The target was an archaeal CRM domain-containing protein, of which this sequence may represent a single domain. Its site spanned several helices and an adjoining stretch of strand, and the binder was a nanobody.

Target sequence: MTEREAKKELLRRAKDIDATVRVGKDGVTESLNNEIVEQLKKKRLIKVKVLNNSDSDTKDVAEQITTATGSVAVDVRGGVILLADKRTWDSMCQKKFD

Starting nanobody: EVQLVESGGGLVQPGGSLTLSCAASGSTSSFDVMAWYRQAPGKKRELVAGISRSGTPFYMDSVKGRFTISRDNAKNSVYLQMNSLRAEDTAVYYCAAGRFRPGVPYGYMDYWGQGTLVTVSS

Co-folded model of the target and the binder:
């Protein structure tokens, strides 16, 4: 499917997902990124909540996480980041794997 | 086509310093994220440091306080100042850059350099 169609499908699936990772005043740490990698191995699609007490902008948090973990930020809004496993995203979009 | 070209790698003694540079050619706009990754033989490629368009840096724990990432948006360049080098910093270092477009999913660096070797050895 197209990237637009894949995003719509993942947003539809995300309606039933609660955030399982939270970013607070400590920001994006190596421990946090390791937890994200482990959850994506199991769940393929997760939500990360950037808490109101965080000094970090939600967009910056998403950039740090995806840069470190290689995951895909499908949607960034309202202090919530929808992350997908990269292989899952590439397969939905029919992209060639690296 | 965008191309990233790394320079500054080489052989250095433990405790020494190196500055890595990376310039992007073929692009007229800056990137949302520029970063350095490294890969030692037999290990997975890992993030070393990244920096946002606004200049906000982030580092892996093992290099904090020793490495400093910076960027020059006008030159589409990113730099890694490496101090207090250790044998375990020996790796091929890769420059990478990514663009973020509103409403488009992102999550992998769009462009990668070919790498520059850093060897820390007595």
């Amino acid at each position: 499917m197209t990237e637009r169609e894949a995003k719509k499908e993942l947003l539809r699936r995300a309606k039933d997902i609660d955030a399982t990772v939270r970013v607070g005043k400590d920001g994006v740490t190596e421990s946090l990124n390791n937890e994200i990698v482990e959850q994506l191995k199991k769940k393929r699609l997760i939500k990360v909540k950037v808490l109101n007490n965080s000094d970090s902008d939600t967009k910056d948090v998403a950039e740090q996480i995806t840069t470190a973990t290689g995951s895909v930020a499908v949607d960034v809004r309202g202090g919530v980041i929808l992350l997908a496993d990269k292989r899952t995203w590439d397969s939905m979009c029919q992209k060639k794997f690296d | 086509e965008v191309q990233l070209v790394e320079s500054g790698g080489g052989l250095v003694q433990p405790g020494g310093s190196l500055t890595l540079s990376c310039a992007a050619s073929g692009s007229t706009s800056s990137f949302d994220v520029m970063a350095w990754y490294r890969q030692a033989p037999g290990k997975k490629r890992e993030l070393v440091a990244g920096i946002s368009r606004s200049g906000t840096p982030f580092y892996m724990d093992s290099v904090k306080g020793r490495f400093t990432i910076s960027r020059d948006n006008a030159k589409n360049s990113v730099y890694l100042q490496m101090n207090s080098l250790r044998a375990e910093d020996t790796a091929v270092y890769y420059c990478a850059a990514g663009r973020f477009r509103p409403g488009v999913p992102y999550g992998y660096m769009d462009y990668w350099g070919q790498g520059t070797l850093v060897t820390v050895s007595s």

All structures, and each substitution's effect on binding, were computed rather than measured. Residues are numbered sequentially along each chain, not by an antibody scheme.

The first step, Y106L/Y108V in CDR3, was expected to hurt badly. Leu106 kept the tyrosine's backbone hydrogen bond with target Ala73 but no longer packed against Glu63. Val108 lost the tyrosine's contacts with target Lys86 and Lys95. The smaller side chains probably lacked reach, though either could have been responsible.

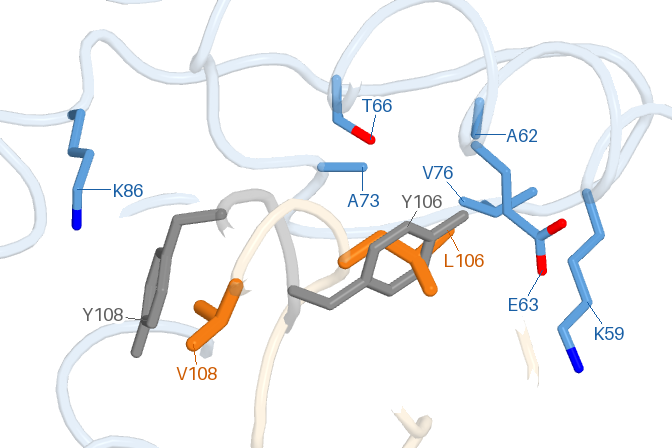
Y106L/Y108V near target Glu63, Ala73 and Lys86, with old side chains gray, new ones orange and target residues blue. In every panel, a dashed line is a polar contact in that particular model; the text counts only contacts that most of the models share.

V33S/P105Y underperformed the starting design in silico. In CDR1, Ser33 replaced valine's packing against target Glu63 with hydrogen bonding. In CDR3, Pro105 had nestled against target Lys7, Val74 and Trp89, whereas tyrosine only grazed Val72 and Ala73. The new polar contacts apparently did not offset the losses.

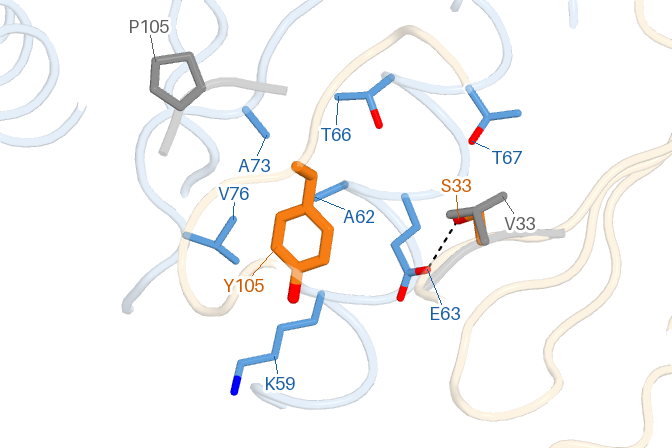
V33S/P105Y near target Glu63, Thr67 and Ala73, with the old binder overlaid on the new pose.

V33L alone was expected to hurt severely. Leucine rested on target Thr67 instead of Glu63, and binder Gly103 lost its backbone hydrogen bond to target Lys7. The longer side chain may have nudged the binder out of place.

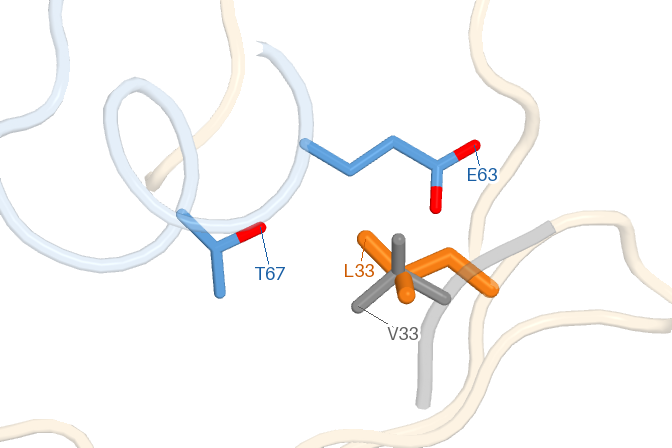
V33L beside target Glu63 and Thr67.

S52T, in CDR2, far outperformed the start in silico and became the running best. Serine had only brushed target Glu63, but threonine hydrogen-bonded to Asp60 and packed against both residues. Nearby, binder Ser54 gained a hydrogen bond to target Asp60, and the backbone of binder Arg53 bonded to target Glu63. Threonine keeps serine's hydroxyl and adds a methyl group, which plausibly filled a gap and steadied the loop against the acidic helix.

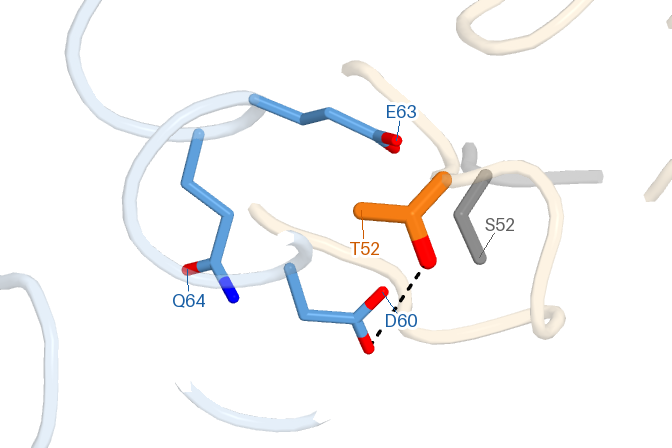
S52T beside target Asp60, Glu63 and Gln64.

Against this running best, T56P underperformed heavily in silico. Thr56 had hydrogen-bonded to target Asp60, while proline made no lasting contact, and the bonds from binder Arg53 and Ser54 also vanished. Proline lacks a hydroxyl and constrains the backbone, so it may have disrupted the whole loop.

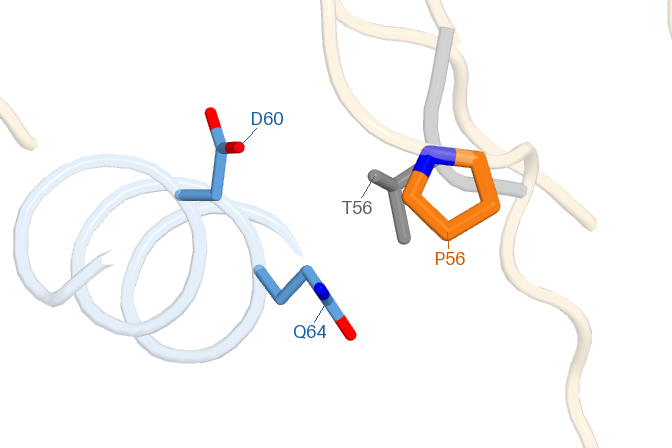
T56P beside target Asp60 and Gln64.

The next step, T52N, was expected to hurt. Asparagine scarcely reached target Asp60 and Glu63, where threonine had fitted closely, and binder Arg53, Ser54 and Thr56 all lost hydrogen bonds. Polarity alone seemed insufficient without threonine's compact, branched shape.

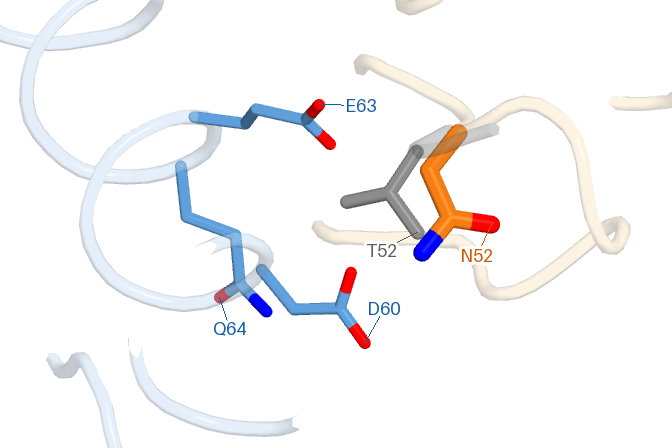
T52N beside target Asp60, Glu63 and Gln64.

F58N, also in CDR2, underperformed in silico. The phenylalanine ring had lain against target Gln64 and Thr67, whereas asparagine only skimmed Gln64 and Ala68. Even polar residues offer carbon surfaces for packing, and the broad ring probably covered them better.

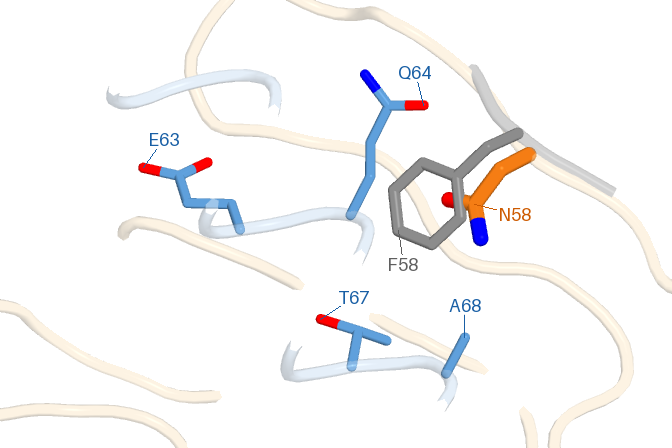
F58N near target Gln64, Thr67 and Ala68.

The combination D32T/T52S/Y108F was expected to hurt. Thr32 removed a negative charge close to target Glu63, and Phe108 packed against target Val72 and Lys86, where tyrosine had by now made only glancing contacts. Ser52, however, gave up threonine's packing and its bond to target Asp60, which may have outweighed both changes.

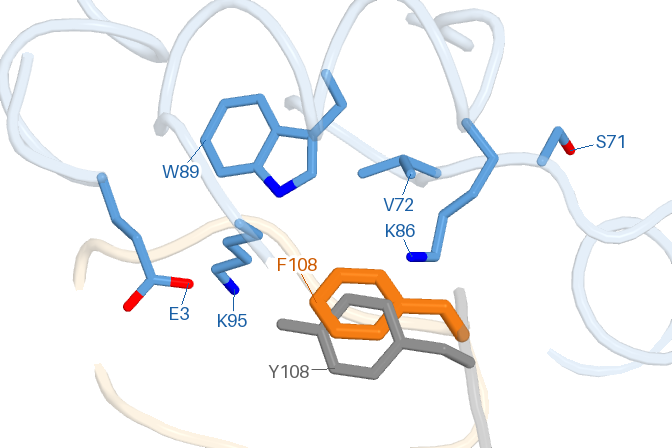
Y108F near target Val72, Lys86 and Trp89.

A35L/F58Q underperformed by a wide margin in silico. Binder Ala35 had lightly touched target Thr67, against which binder Phe58 also packed. The variant could not be placed reliably on the target, so its contacts offered no explanation.

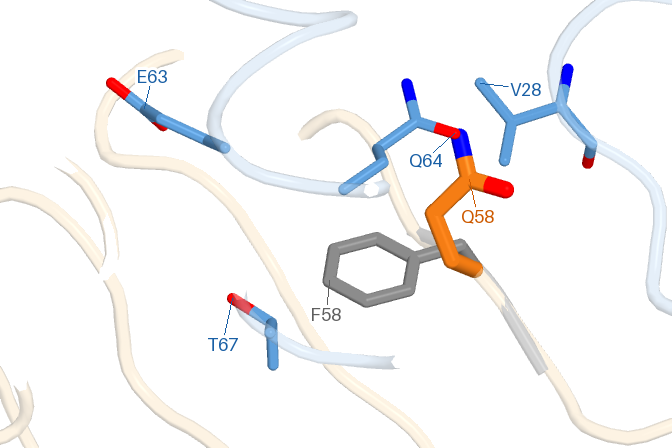
F58Q near target Gln64 and Thr67, with the variant overlaid on the earlier design's pose.

V104I/P105I was expected to make little difference, and it was not kept. Position 104 went from grazing target Glu3 to packing against Trp89. Ile105 left proline's partners for target Ala62, Glu63 and Thr66, and took over the backbone bond with target Ala73 from binder Tyr106. Binder Tyr37 lost its hydrogen bond to target Thr67, so gains and losses perhaps cancelled.

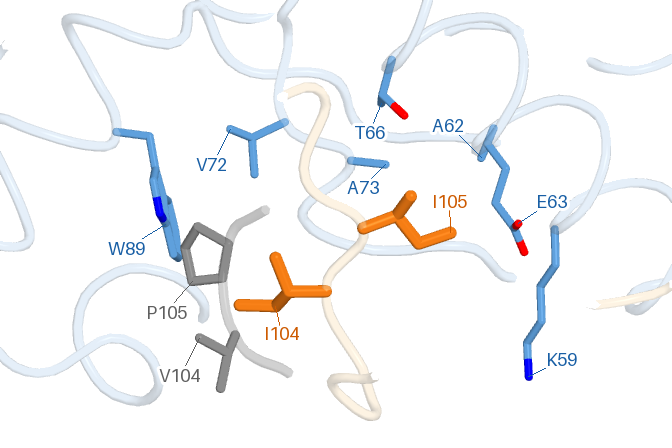
V104I/P105I near target Glu63, Ala73 and Trp89, with the old binder overlaid on the new pose.

With T52S/Y108F, the design underperformed in silico. Phe108 settled against target Lys86, which tyrosine had merely brushed, but Ser52 lost the bond to target Asp60, and binder Arg53 and Ser54 lost their hydrogen bonds too. Given the result for S52T alone, reversing it was the likelier cause.

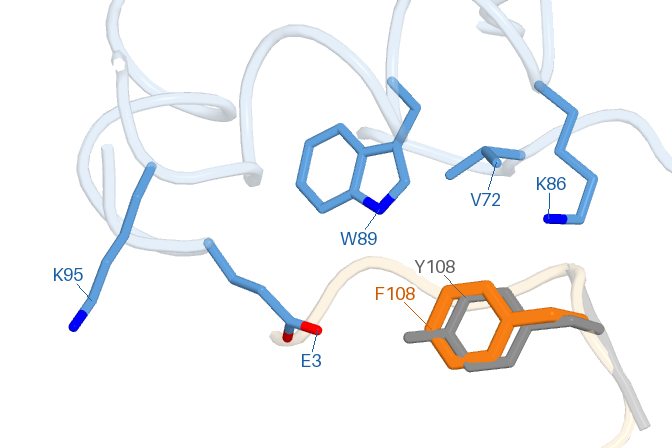
Y108F near target Lys86, Trp89 and Lys95.

P102D/P105I/M109E outperformed the running best in silico, and all three substitutions were carried forward. The pose shifted. Where Pro102 had made no stable contact, Asp102 formed a salt bridge with target Arg4 and a backbone hydrogen bond to Lys7. Ile105 moved from proline's patch to target Lys59 and Glu63 and paired its backbone with Ala73, while binder Val104 covered target Val74 and Trp89. Glu109 lost methionine's contact with target Thr67. The rearranged CDR3 may have fitted better, but no single substitution could be credited.

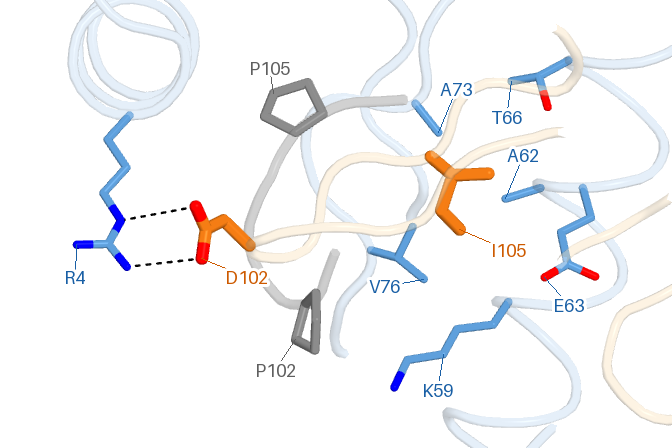
P102D/P105I near target Arg4, Lys59, Glu63 and Ala73, with the old binder overlaid on the new pose.

R53K/D102N was expected to help, and it became the running best. Lys53 preserved arginine's backbone bond to target Glu63. Asn102 exchanged the salt bridge for hydrogen bonds to target Glu3 and Arg4, and packed against the latter. Binder Arg101 gained packing with target Glu3, and binder Gly103 bonded to target Lys7. A neutral amide may suit adjacent opposite charges better than an acid does, although neither substitution was tested alone.

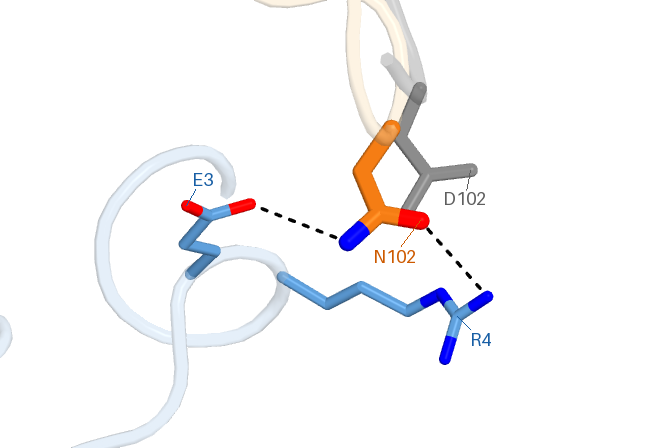
D102N beside target Glu3 and Arg4.

On its own, A35L underperformed sharply in silico. Leucine pressed against target Thr67, which alanine had hardly reached, but binder Tyr37 lost its bond to that residue's backbone and binder Leu47 lost contact with target Ala68. The extra bulk probably wedged the framework away from the helix.

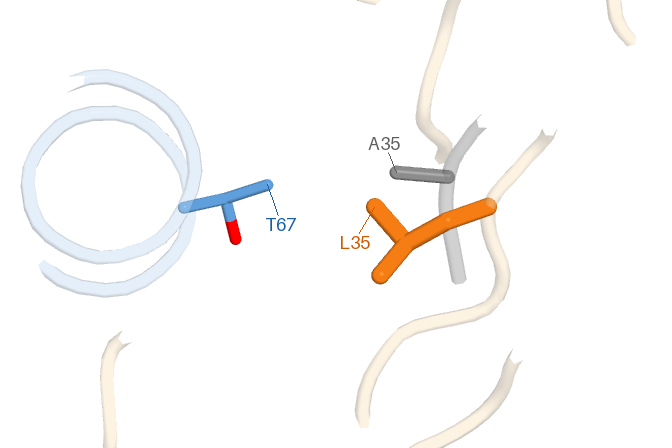
A35L beside target Thr67.

F100Y was expected neither to help nor to hurt, leaving the running best unchanged. Both rings lay against target Lys59, and the added hydroxyl apparently contributed little.

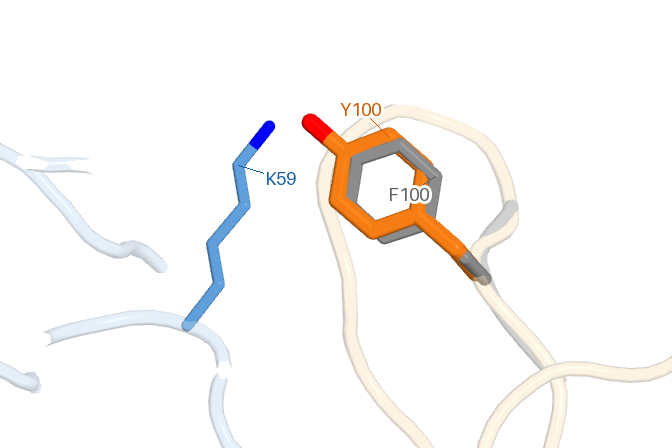
F100Y beside target Lys59.

In the following step, R101P/Y108F was expected to hurt greatly. Proline abolished Arg101's packing and salt bridge with target Glu3, and neighboring binder residues Asn102 and Gly103 lost hydrogen bonds. The ring at position 108 moved from target Gly70 to Thr67. Disruption around the proline seemed the likelier cause, though this step did not separate the two.

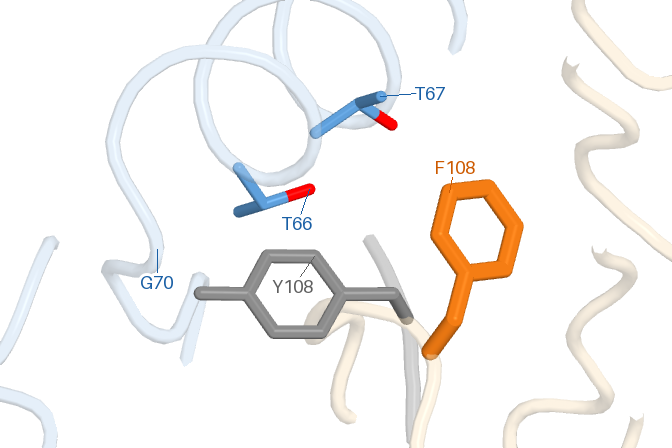
Y108F near target Thr66, Thr67 and Gly70.

N102T/I105L fell far short of the running best in silico. Thr102 still bonded to target Glu3 but lost asparagine's hold on Arg4. Leu105 kept the backbone bond with target Ala73 while its packing shifted from Lys59 toward Ala62 and Ala73. Binder Asp110 also lost a salt bridge with target Lys86. Either change in shape could have unsettled the loop.

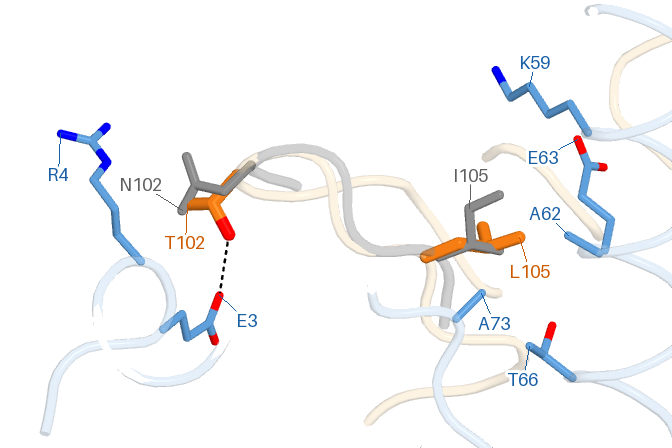
N102T/I105L near target Glu3, Arg4, Lys59 and Ala73.

The best design overall emerged from the R53K/D102N step. It differed from the start by S52T/R53K/P102N/P105I/M109E and far outperformed it in silico, with a confidently predicted interface.

Final nanobody: EVQLVESGGGLVQPGGSLTLSCAASGSTSSFDVMAWYRQAPGKKRELVAGITKSGTPFYMDSVKGRFTISRDNAKNSVYLQMNSLRAEDTAVYYCAAGRFRNGVIYGYEDYWGQGTLVTVSS

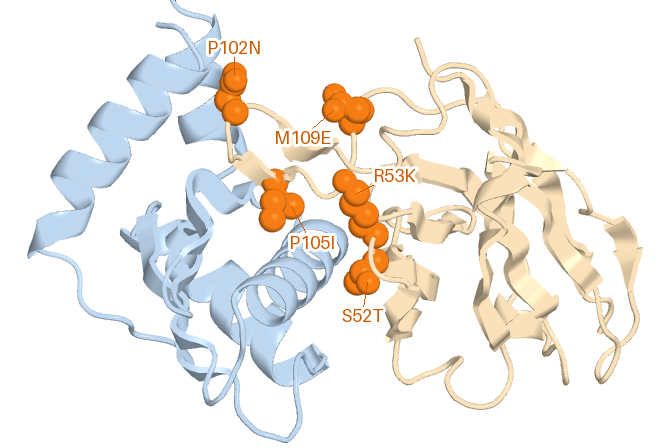
The final complex, with the target pale blue, the binder pale orange and side chains that differ from the start as orange spheres.

Against this target, the predictions favored a CDR2 that hydrogen-bonded to the acidic Asp60 and Glu63. The clearest preference was for threonine at binder position 52, accompanied by the hydroxyls of Ser54 and Thr56. Further along that helix, toward target Thr67, they favored an aromatic ring at binder position 58 and compact side chains at 33 and 35, leaving room for framework Tyr37 and Leu47.

In CDR3, where the evidence came mostly from combined substitutions, the favored arrangement set binder Arg101 and Asn102 against target Glu3 and Arg4, binder Val104 against target Val74 and Trp89, and the backbone of binder Ile105 alongside target Ala73. Position 100 accepted either phenylalanine or tyrosine. The predictions argued against leucine at binder position 33 or 35, serine or asparagine at 52, asparagine at 58, shrinking both CDR3 tyrosines together, and proline in place of Thr56 or, less certainly, Arg101.